An antibody Fv against LysW

The binder covers a stretch of beta strands and neighbouring loops on the bacterial lysine biosynthesis protein LysW, a surface that mixes aliphatic and aromatic side chains with prolines and acidic groups. All structures and binding outcomes here come from computational prediction, not measurement.

Target sequence: MFTTICPECHVQILIGSDPYIGQKVACPSCKIPLEIVWLFPLSLGYLEEDTLSSPSIIQVDEELHSLGS

Starting Fv: VH: EVQLVESGGGLVQPGGSLRLSCAASGFTFRRYFMNWVRQAPGKGLEWVSYINQIGINIYYADSVKGRFTISRDNAKNSLYLQMNSLRAEDTAVYYCARLDIRSGGIHVFSHWGQGTLVTVSS VL: DIQLTQSPSSLSASVGDRVTITCQASQDISTRLNWYQQKPGKAPKLLIYDASKLHTGVPSRFSGSGSGTDFTFTISSLQPEDIATYYCQQFNNSPPLTFGGGTKVEIK

Here is the predicted structure of the unmutated complex.
């Protein structure tokens, strides 16, 4: 069983026994989307840092990229 | 705009110490793995050290283990390299480099500072 | 630790020539290899990532290929602004993140 630390909220995340590079992981506490980026040691990275410096471009409709675009 | 600015380089005698700093701006510093990469005059790039986002996973090149210490202060958006027991072969330009993660666990050095020169000479 | 061997260490070519640089890894690293350009007095610049993917804004004359242990970087038609040293760099399953020895490209 492998575990690691959420880089956002610092809670322990249980990964399981067969981790792989690129595996998507959401923090069970703060829900931030993460990805396994190293195996030795088991390490997480942020999937994407969307720029929200322009508040008017908040992605309020998450279905935009799922509408067959 | 992403900026990384190194400082603290200079001339030092063998056996001496220096502390390098890298001031980061234009991005959420605490979310990135940070690295030091050096280049001796006329030579290739050599990875020196790596620190994860929260400072608990730290790695060094064999050539610097036990002599160099990487650290970060996320409240000050700063990366550091404490260099002790310096040797002539540590003479190099030292770059602060941000490690970016792309989908699929792909690691790239997409942003670099301009470097700071460390000269170790009698 | 994973060793990267670049060949050649230097080359000279004419404007318009096809330039090929190789990088050999000491073990299978899948596609986990990047290519950087470094011009004199400047920090390195990412060109190709994950063996073959072109970084945003990089001219299409640059390309990369390979997987496992043998990788190739190509400039399809050498331009005067391509005078630089080129480095491969691996990002396998763990640190360290090592670089090849570099290939200096000059115009003859």
């Amino acid at each position: 069983m492998f575990t690691t630390i959420c880089p956002e909220c610092h809670v322990q995340i249980l990964i399981g026994s067969d981790p792989y590079i690129g595996q998507k992981v959401a923090c069970p506490s703060c829900k931030i989307p993460l990805e396994i980026v190293w195996l030795f040691p088991l390490s997480l990275g942020y999937l994407e840092e969307d720029t929200l410096s322009s508040p008017s471009i908040i992605q309020v409709d998450e279905e935009l990229h799922s509408l067959g675009s | 705009e992403v900026q990384l600015v190194e400082s603290g380089g200079g001339l030092v005698q063998p056996g001496g110490s220096l502390r390098l700093s890298c001031a980061a701006s234009g991005f959420t510093f605490r979310r990135y793995f940070m690295n030091w990469v050096r280049q001796a005059p006329g030579k290739g790039l050599e990875w020196v050290s790596y620190i994860n986002q929260i400072g608990i996973n730290i790695y060094y090149a064999d050539s610097v283990k036990g002599r160099f210490t990487i650290s970060r202060d996320n409240a000050k958006n700063s990366l550091y390299l404490q260099m002790n027991s310096l040797r002539a072969e540590d003479t190099a330009v030292y770059y602060c480099a941000r490690l970016d993660i792309r989908s699929g666990g792909i690691h790239v050095f997409s942003h670099w500072g301009q470097g700071t020169l460390v000269t170790v000479s009698s | 630790d994973i060793q990267l061997t670049q060949s050649p260490s230097s080359l000279s070519a004419s404007v318009g020539d096809r330039v090929t640089i190789t990088c050999q890894a000491s073990q299978d690293i899948s596609t986990r290899l990047n290519w950087y350009q470094q011009k004199p007095g400047k920090a390195p610049k990412l060109l190709i990532y994950d063996a073959s993917k072109l970084h945003t804004g990089v001219p299409s004359r640059f390309s990369g290929s390979g997987s496992g242990t043998d990788f190739t970087f190509t400039i399809s038609s050498l331009q005067p602004e391509d005078i630089a040293t080129y480095y491969c760099q691996q990002f396998n399953n763990s640190p360290p993140l090592t670089f090849g020895g570099g290939t200096k490209v000059e115009i003859k």

Numbering is sequential along each chain. Binder residues are marked heavy or light, and all others belong to LysW. Each design is built on and compared with the template, the best sequence so far, which changes only where stated.

1. Q: What do light p.Phe91Leu and light p.Leu97Ala do together in CDR-L3? A: They are predicted to weaken binding. Light Leu91 rests against the target's Trp38, which the phenylalanine only grazed, but light Ala97 loses the leucine's contact with that ring. Light Arg32 also picks up Ile21. The hydrophobic surface lost at light 97 may outweigh these gains, though neither substitution is tested alone.

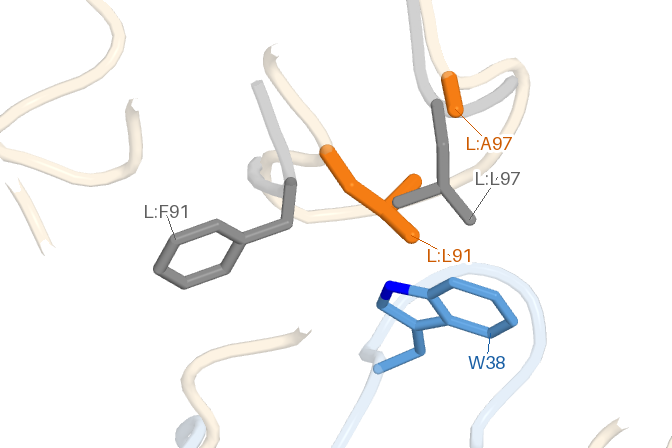
Light p.Phe91Leu and p.Leu97Ala beside Trp38, with old side chains gray, new ones orange and target residues blue. These views use one predicted model apiece and draw its polar contacts as dashes; the text goes by what most predictions agree on, which may be fewer bonds.

2. Q: How does heavy p.Ile54Tyr in CDR-H2 fare with light p.Asn92Ile in CDR-L3? A: This design is expected to be a far weaker binder. In the template, heavy Ile54 nestles against Ile5, Pro7 and His10, while light Asn92 skims Trp38. The variant cannot be placed reliably, so its contacts are unknown. Tyrosine may be too bulky for that patch, but either substitution could be responsible.

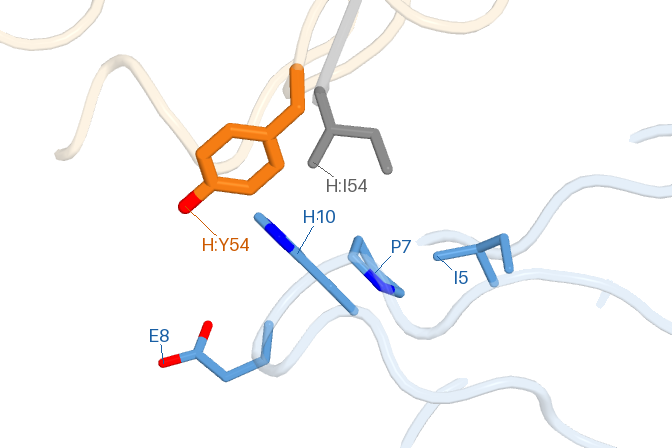
Heavy p.Ile54Tyr near Ile5, Pro7, Glu8 and His10, with the variant overlaid on the template's pose.

3. Q: What about heavy p.Ile54Val, paired with heavy p.Ser103Ile in CDR-H3? A: The modelled interface deteriorates. Valine, one carbon shorter, keeps Pro7 and His10 but no longer reaches Ile5. Heavy 103 only brushes Glu35 with either side chain, so the lost reach at heavy 54 is the likelier cause.

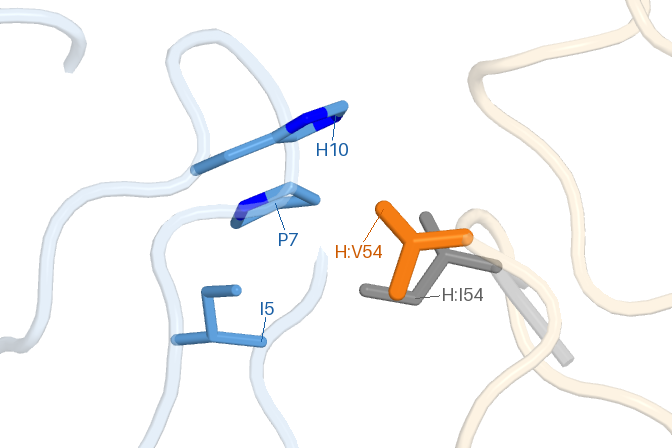
Heavy p.Ile54Val with Ile5, Pro7 and His10.

4. Q: What happens with light p.Leu97Val alone? A: Predicted binding is about the same. Valine lies against Trp38 as leucine does, and light Arg32 gains Ile21. A smaller branched side chain apparently suffices to reach the ring, which the alanine of design 1 fails to do.

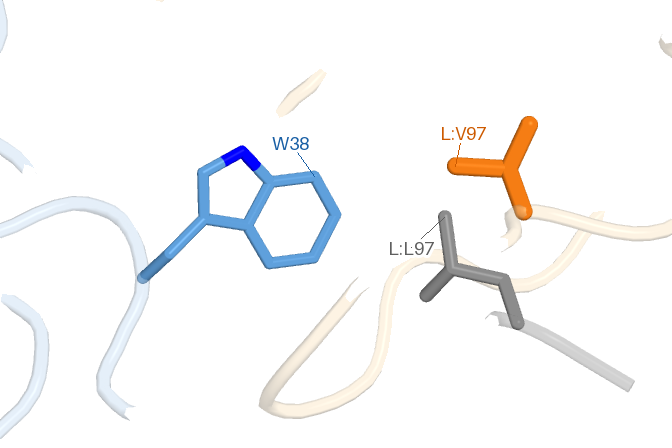
Light p.Leu97Val next to Trp38.

5. Q: How does light p.Pro95Arg affect CDR-L3? A: It is predicted to bind worse. Proline sits against Trp38, whereas arginine hardly meets it. Light Asn93 trades its side-on contact with Leu39 for Ile21, and light Ser94 leaves Phe40. Proline restricts the backbone, so these changes suggest that it helps shape the loop.

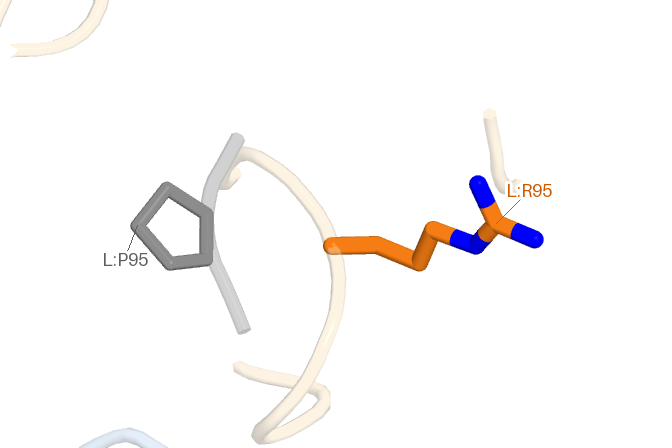
Light p.Pro95Arg, with the template overlaid on the new pose and no target residue near enough to draw.

6. Q: What follows from heavy p.His107Leu in CDR-H3? A: It is predicted to strengthen binding and becomes the template. Leucine retains histidine's contacts with Val37 and Trp38 but gives up a hydrogen bond to the Val37 backbone. Heavy Ile101 gains Gly45, the light Asn92 backbone hydrogen-bonds to Trp38, and light Asn93 stops leaning on Leu39. This hydrophobic strand surface seems to value a nonpolar partner above the lost bond.

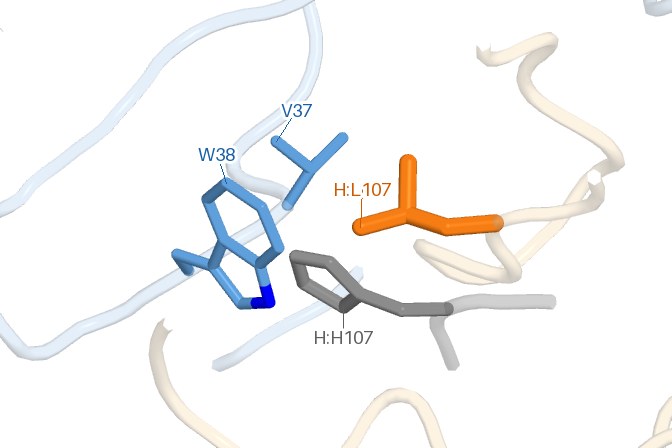
Heavy p.His107Leu against Val37 and Trp38.

7. Q: What does heavy p.Ser103Met do in the same loop? A: The design performs comparably in silico. Serine glances off Glu35 and Thr51, and methionine off Glu35 only. Heavy Arg31 adds a salt bridge to Glu49 without evident benefit. Heavy 103 appears too peripheral for a longer side chain to bury much surface.

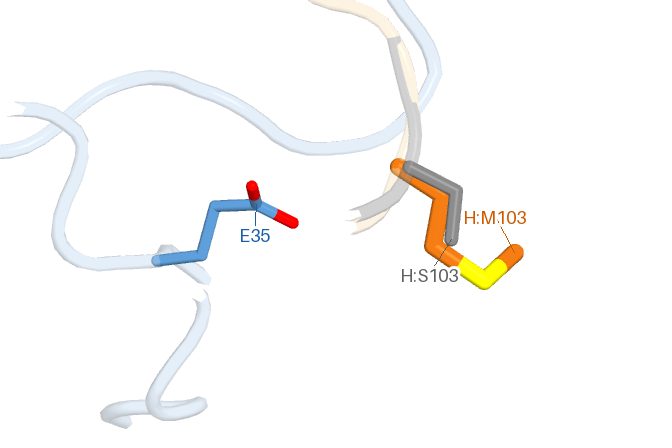
Heavy p.Ser103Met near Glu35, with the template overlaid on the new pose.

8. Q: How does light p.Ser94Asn compare in CDR-L3? A: The modelled interface is essentially unchanged. Both residues lie against Phe40, so one small, neutral polar side chain seems to stand in for the other.

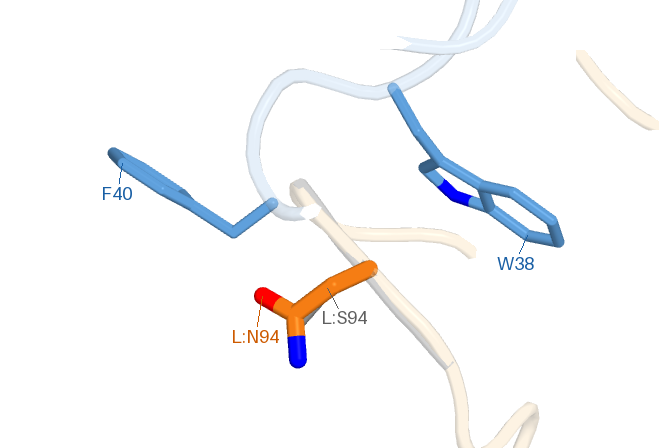
Light p.Ser94Asn near Trp38 and Phe40, with the template overlaid on the new pose.

9. Q: What comes of heavy p.Asn57Asp in CDR-H2 with light p.Asn92Asp? A: The pair outperforms the template in silico, and both are carried forward. Heavy 57 still contacts Pro41, and the light 92 backbone still hydrogen-bonds to Trp38. Each substitution adds negative charge with little change in shape. The pose shifts, but the contacts do not explain the gain or assign it to either aspartate.

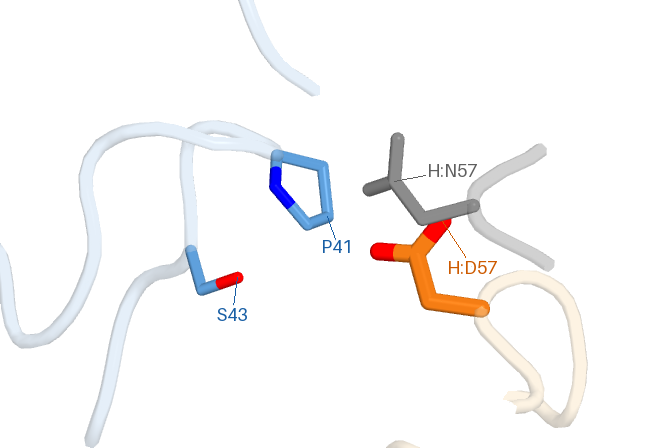
Heavy p.Asn57Asp beside Pro41 and Ser43.

10. Q: And heavy p.Tyr32His in CDR-H1 with light p.Arg32Asn in CDR-L1? A: We expect a weaker binder. Heavy 32 has no lasting target contact before or after. The long light Arg32 side chain reaches Ile21, while asparagine makes no steady contact. That loss, or losing a positive charge near an acidic target, may explain the result.

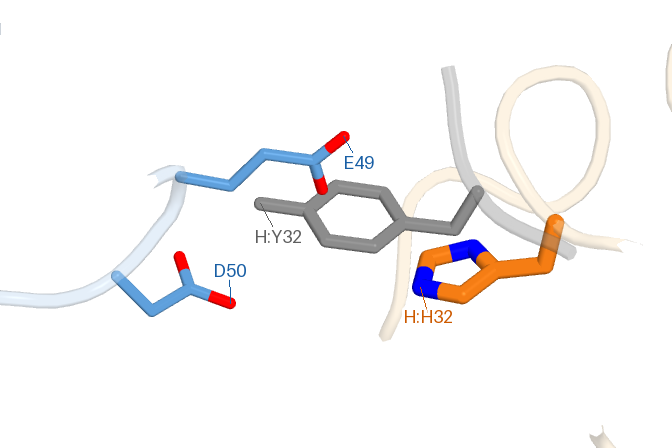
Heavy p.Tyr32His with Glu49 and Asp50.

11. Q: What is the effect of heavy p.Tyr59Met in CDR-H2 plus heavy p.Leu107Ile? A: The modelled interface deteriorates sharply. Methionine scarcely reaches Pro41, where tyrosine offered an aromatic face, a good partner for proline. Heavy Ile107 keeps Trp38 but loses Val37. In the shifted pose, heavy Phe33 meets Trp38 and heavy Ile101 forms a backbone hydrogen bond with Glu48, evidently without compensating.

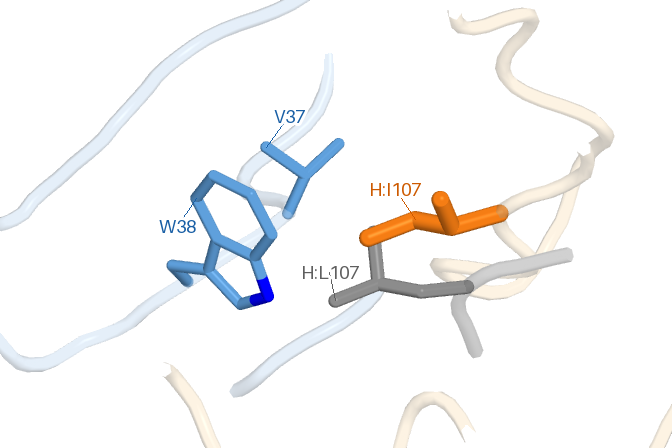
Heavy p.Leu107Ile with Val37 and Trp38.

12. Q: Where does light p.Ser94Asp leave the design? A: It underperforms in silico. Serine now only skims Trp38 and Phe40, and aspartate sits more firmly against Phe40. Since asparagine was tolerated on an earlier template, charge is the suspect: a carboxylate is costly to desolvate beside an aromatic ring and may repel light Asp92.

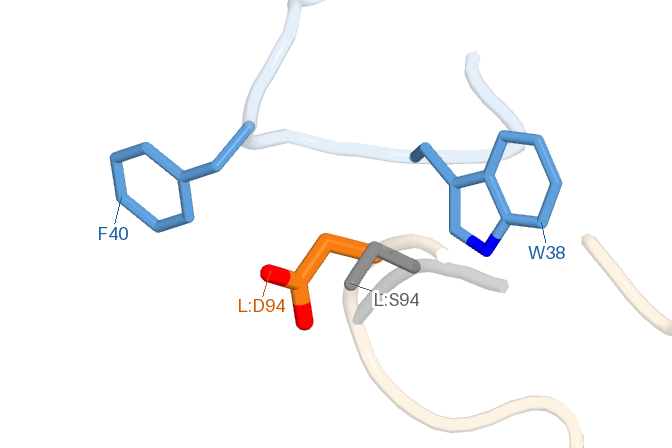
Light p.Ser94Asp near Trp38 and Phe40.

13. Q: How do heavy p.Arg31His in CDR-H1 and light p.Ser94Thr fare? A: Together they are predicted to weaken binding. Histidine keeps Tyr46 but loses arginine's salt bridge to Glu8. Threonine, unlike the loosely touching serine, settles against Phe40 and hydrogen-bonds to its backbone. The pose shifts, and light Arg32 bonds to the Val37 backbone. The missing salt bridge is a plausible cost, though it is not isolated.

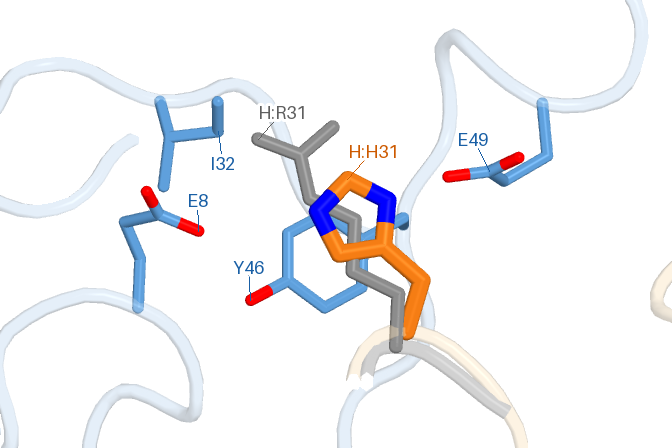
Heavy p.Arg31His among Glu8, Ile32, Tyr46 and Glu49.

14. Q: What about heavy p.Gln53Val with heavy p.Tyr59Leu, both in CDR-H2? A: This design is predicted to bind much worse. Valine retains Pro7 but cannot make glutamine's hydrogen bond to the Leu44 backbone, and leucine only grazes Pro41. As the pose moves, heavy Ile54 loses His10, while heavy Phe33 gains Trp38 and light Asn93 gains Ile21 and Leu39. Both designs lacking heavy Tyr59 fall steeply, which suggests that its ring matters, although each has another substitution.

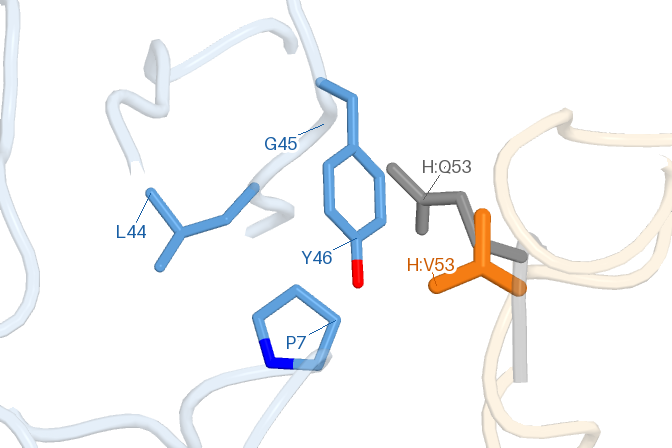
Heavy p.Gln53Val with Pro7, Leu44, Gly45 and Tyr46.

15. Q: What do light p.Asp92Ser and light p.Ser94Gly do to CDR-L3? A: The modelled interface improves, and this becomes the template. Light 92 exchanges its backbone hydrogen bond to Trp38 for a faint touch, and glycine skims Trp38 and Phe40 as serine did. Light Arg32 gains a hydrogen bond to the Val37 backbone. Smaller, uncharged residues may let the loop settle, but their separate effects are unknown.

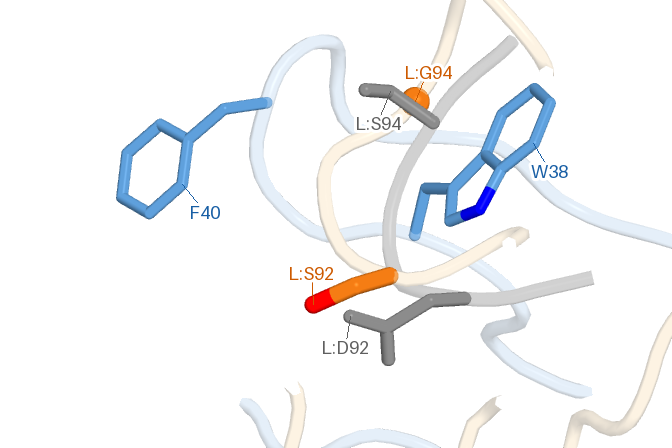
Light p.Asp92Ser and p.Ser94Gly beside Trp38 and Phe40.

16. Q: How does light p.Pro95Phe perform? A: It is expected to be a weaker binder. Phenylalanine contacts Trp38 as proline does, but light Leu97 loses that ring, the light Phe91 backbone loses its hydrogen bond to Trp38, and light Arg32 loses its bond to Val37. As with arginine, replacing proline seems to disturb the surrounding loop.

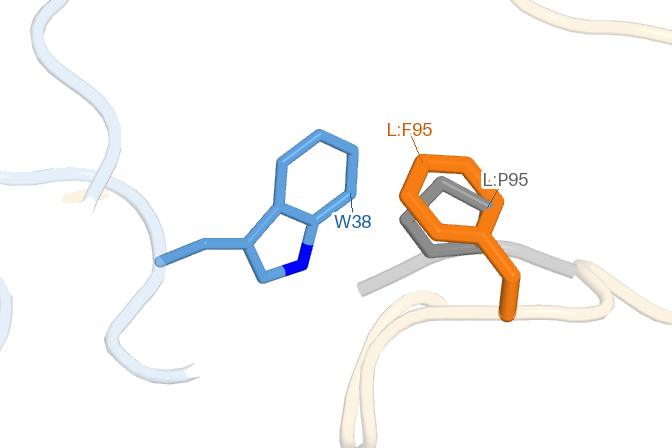
Light p.Pro95Phe near Trp38, with the template overlaid on the new pose.

17. Q: What results from heavy p.Gly105Val with heavy p.Leu107Ile in CDR-H3? A: The design is predicted to bind about equally well. Valine trades glycine's backbone hydrogen bond to Glu35 for nonpolar contact with Ile21 and Val37. Heavy Ile107 keeps both Val37 and Trp38, so isoleucine need not cause the drop seen in design 11. Heavy Thr28 and Tyr32 gain hydrogen bonds to Asp50, while heavy Ile101 loses Gly45 and light Arg32 loses Ile21 and Val37. Gains and losses apparently cancel.

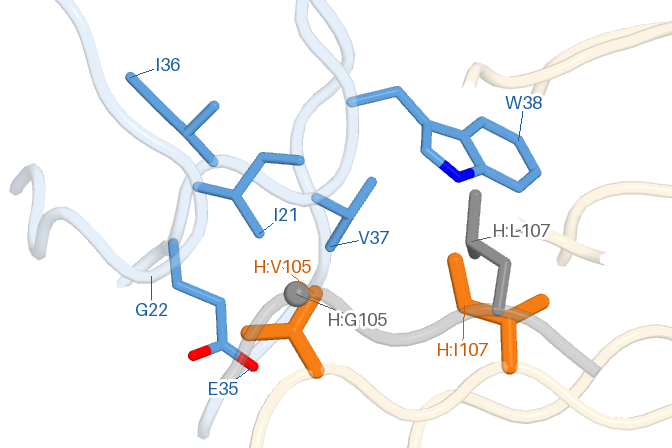
Heavy p.Gly105Val and p.Leu107Ile with Ile21, Glu35, Val37 and Trp38.

The best overall is design 15, which differs from the start by heavy p.Asn57Asp, heavy p.His107Leu, light p.Asn92Ser and light p.Ser94Gly. It is predicted to bind far better than the starting Fv, with a confidently modelled interface.

Final Fv: VH: EVQLVESGGGLVQPGGSLRLSCAASGFTFRRYFMNWVRQAPGKGLEWVSYINQIGIDIYYADSVKGRFTISRDNAKNSLYLQMNSLRAEDTAVYYCARLDIRSGGILVFSHWGQGTLVTVSS VL: DIQLTQSPSSLSASVGDRVTITCQASQDISTRLNWYQQKPGKAPKLLIYDASKLHTGVPSRFSGSGSGTDFTFTISSLQPEDIATYYCQQFSNGPPLTFGGGTKVEIK

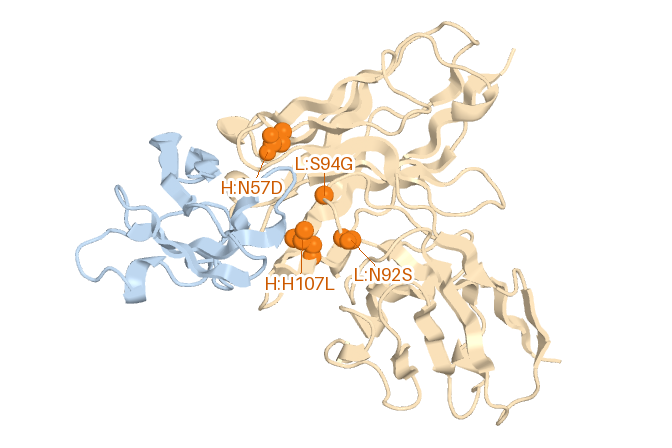
The final complex, with LysW pale blue, the binder pale orange and side chains that differ from the start as orange spheres.

The predictions favor a hydrophobic collar around the target's Val37 and Trp38: a branched aliphatic residue at heavy 107, proline at light 95 and leucine or valine at light 97, supported by heavy Phe33, Tyr50 and Ile101. Around that core they favor keeping heavy Ile54 against Ile5, Pro7 and His10, and heavy Tyr59 against Pro41. The polar anchors are heavy Arg30 and Arg31 to Glu8, heavy Gln53 to the Leu44 backbone and light Arg32 to the Val37 backbone, though the evidence for individual anchors is indirect. Small, neutral residues appear to suit light 92 and 94.

The predictions disfavor replacing light Pro95 or placing an acid at light 94. Less certainly, because the substitutions come in pairs, they argue against resizing heavy Ile54, trimming light 97 to alanine, or giving up heavy Tyr59, Gln53, Arg31 or light Arg32.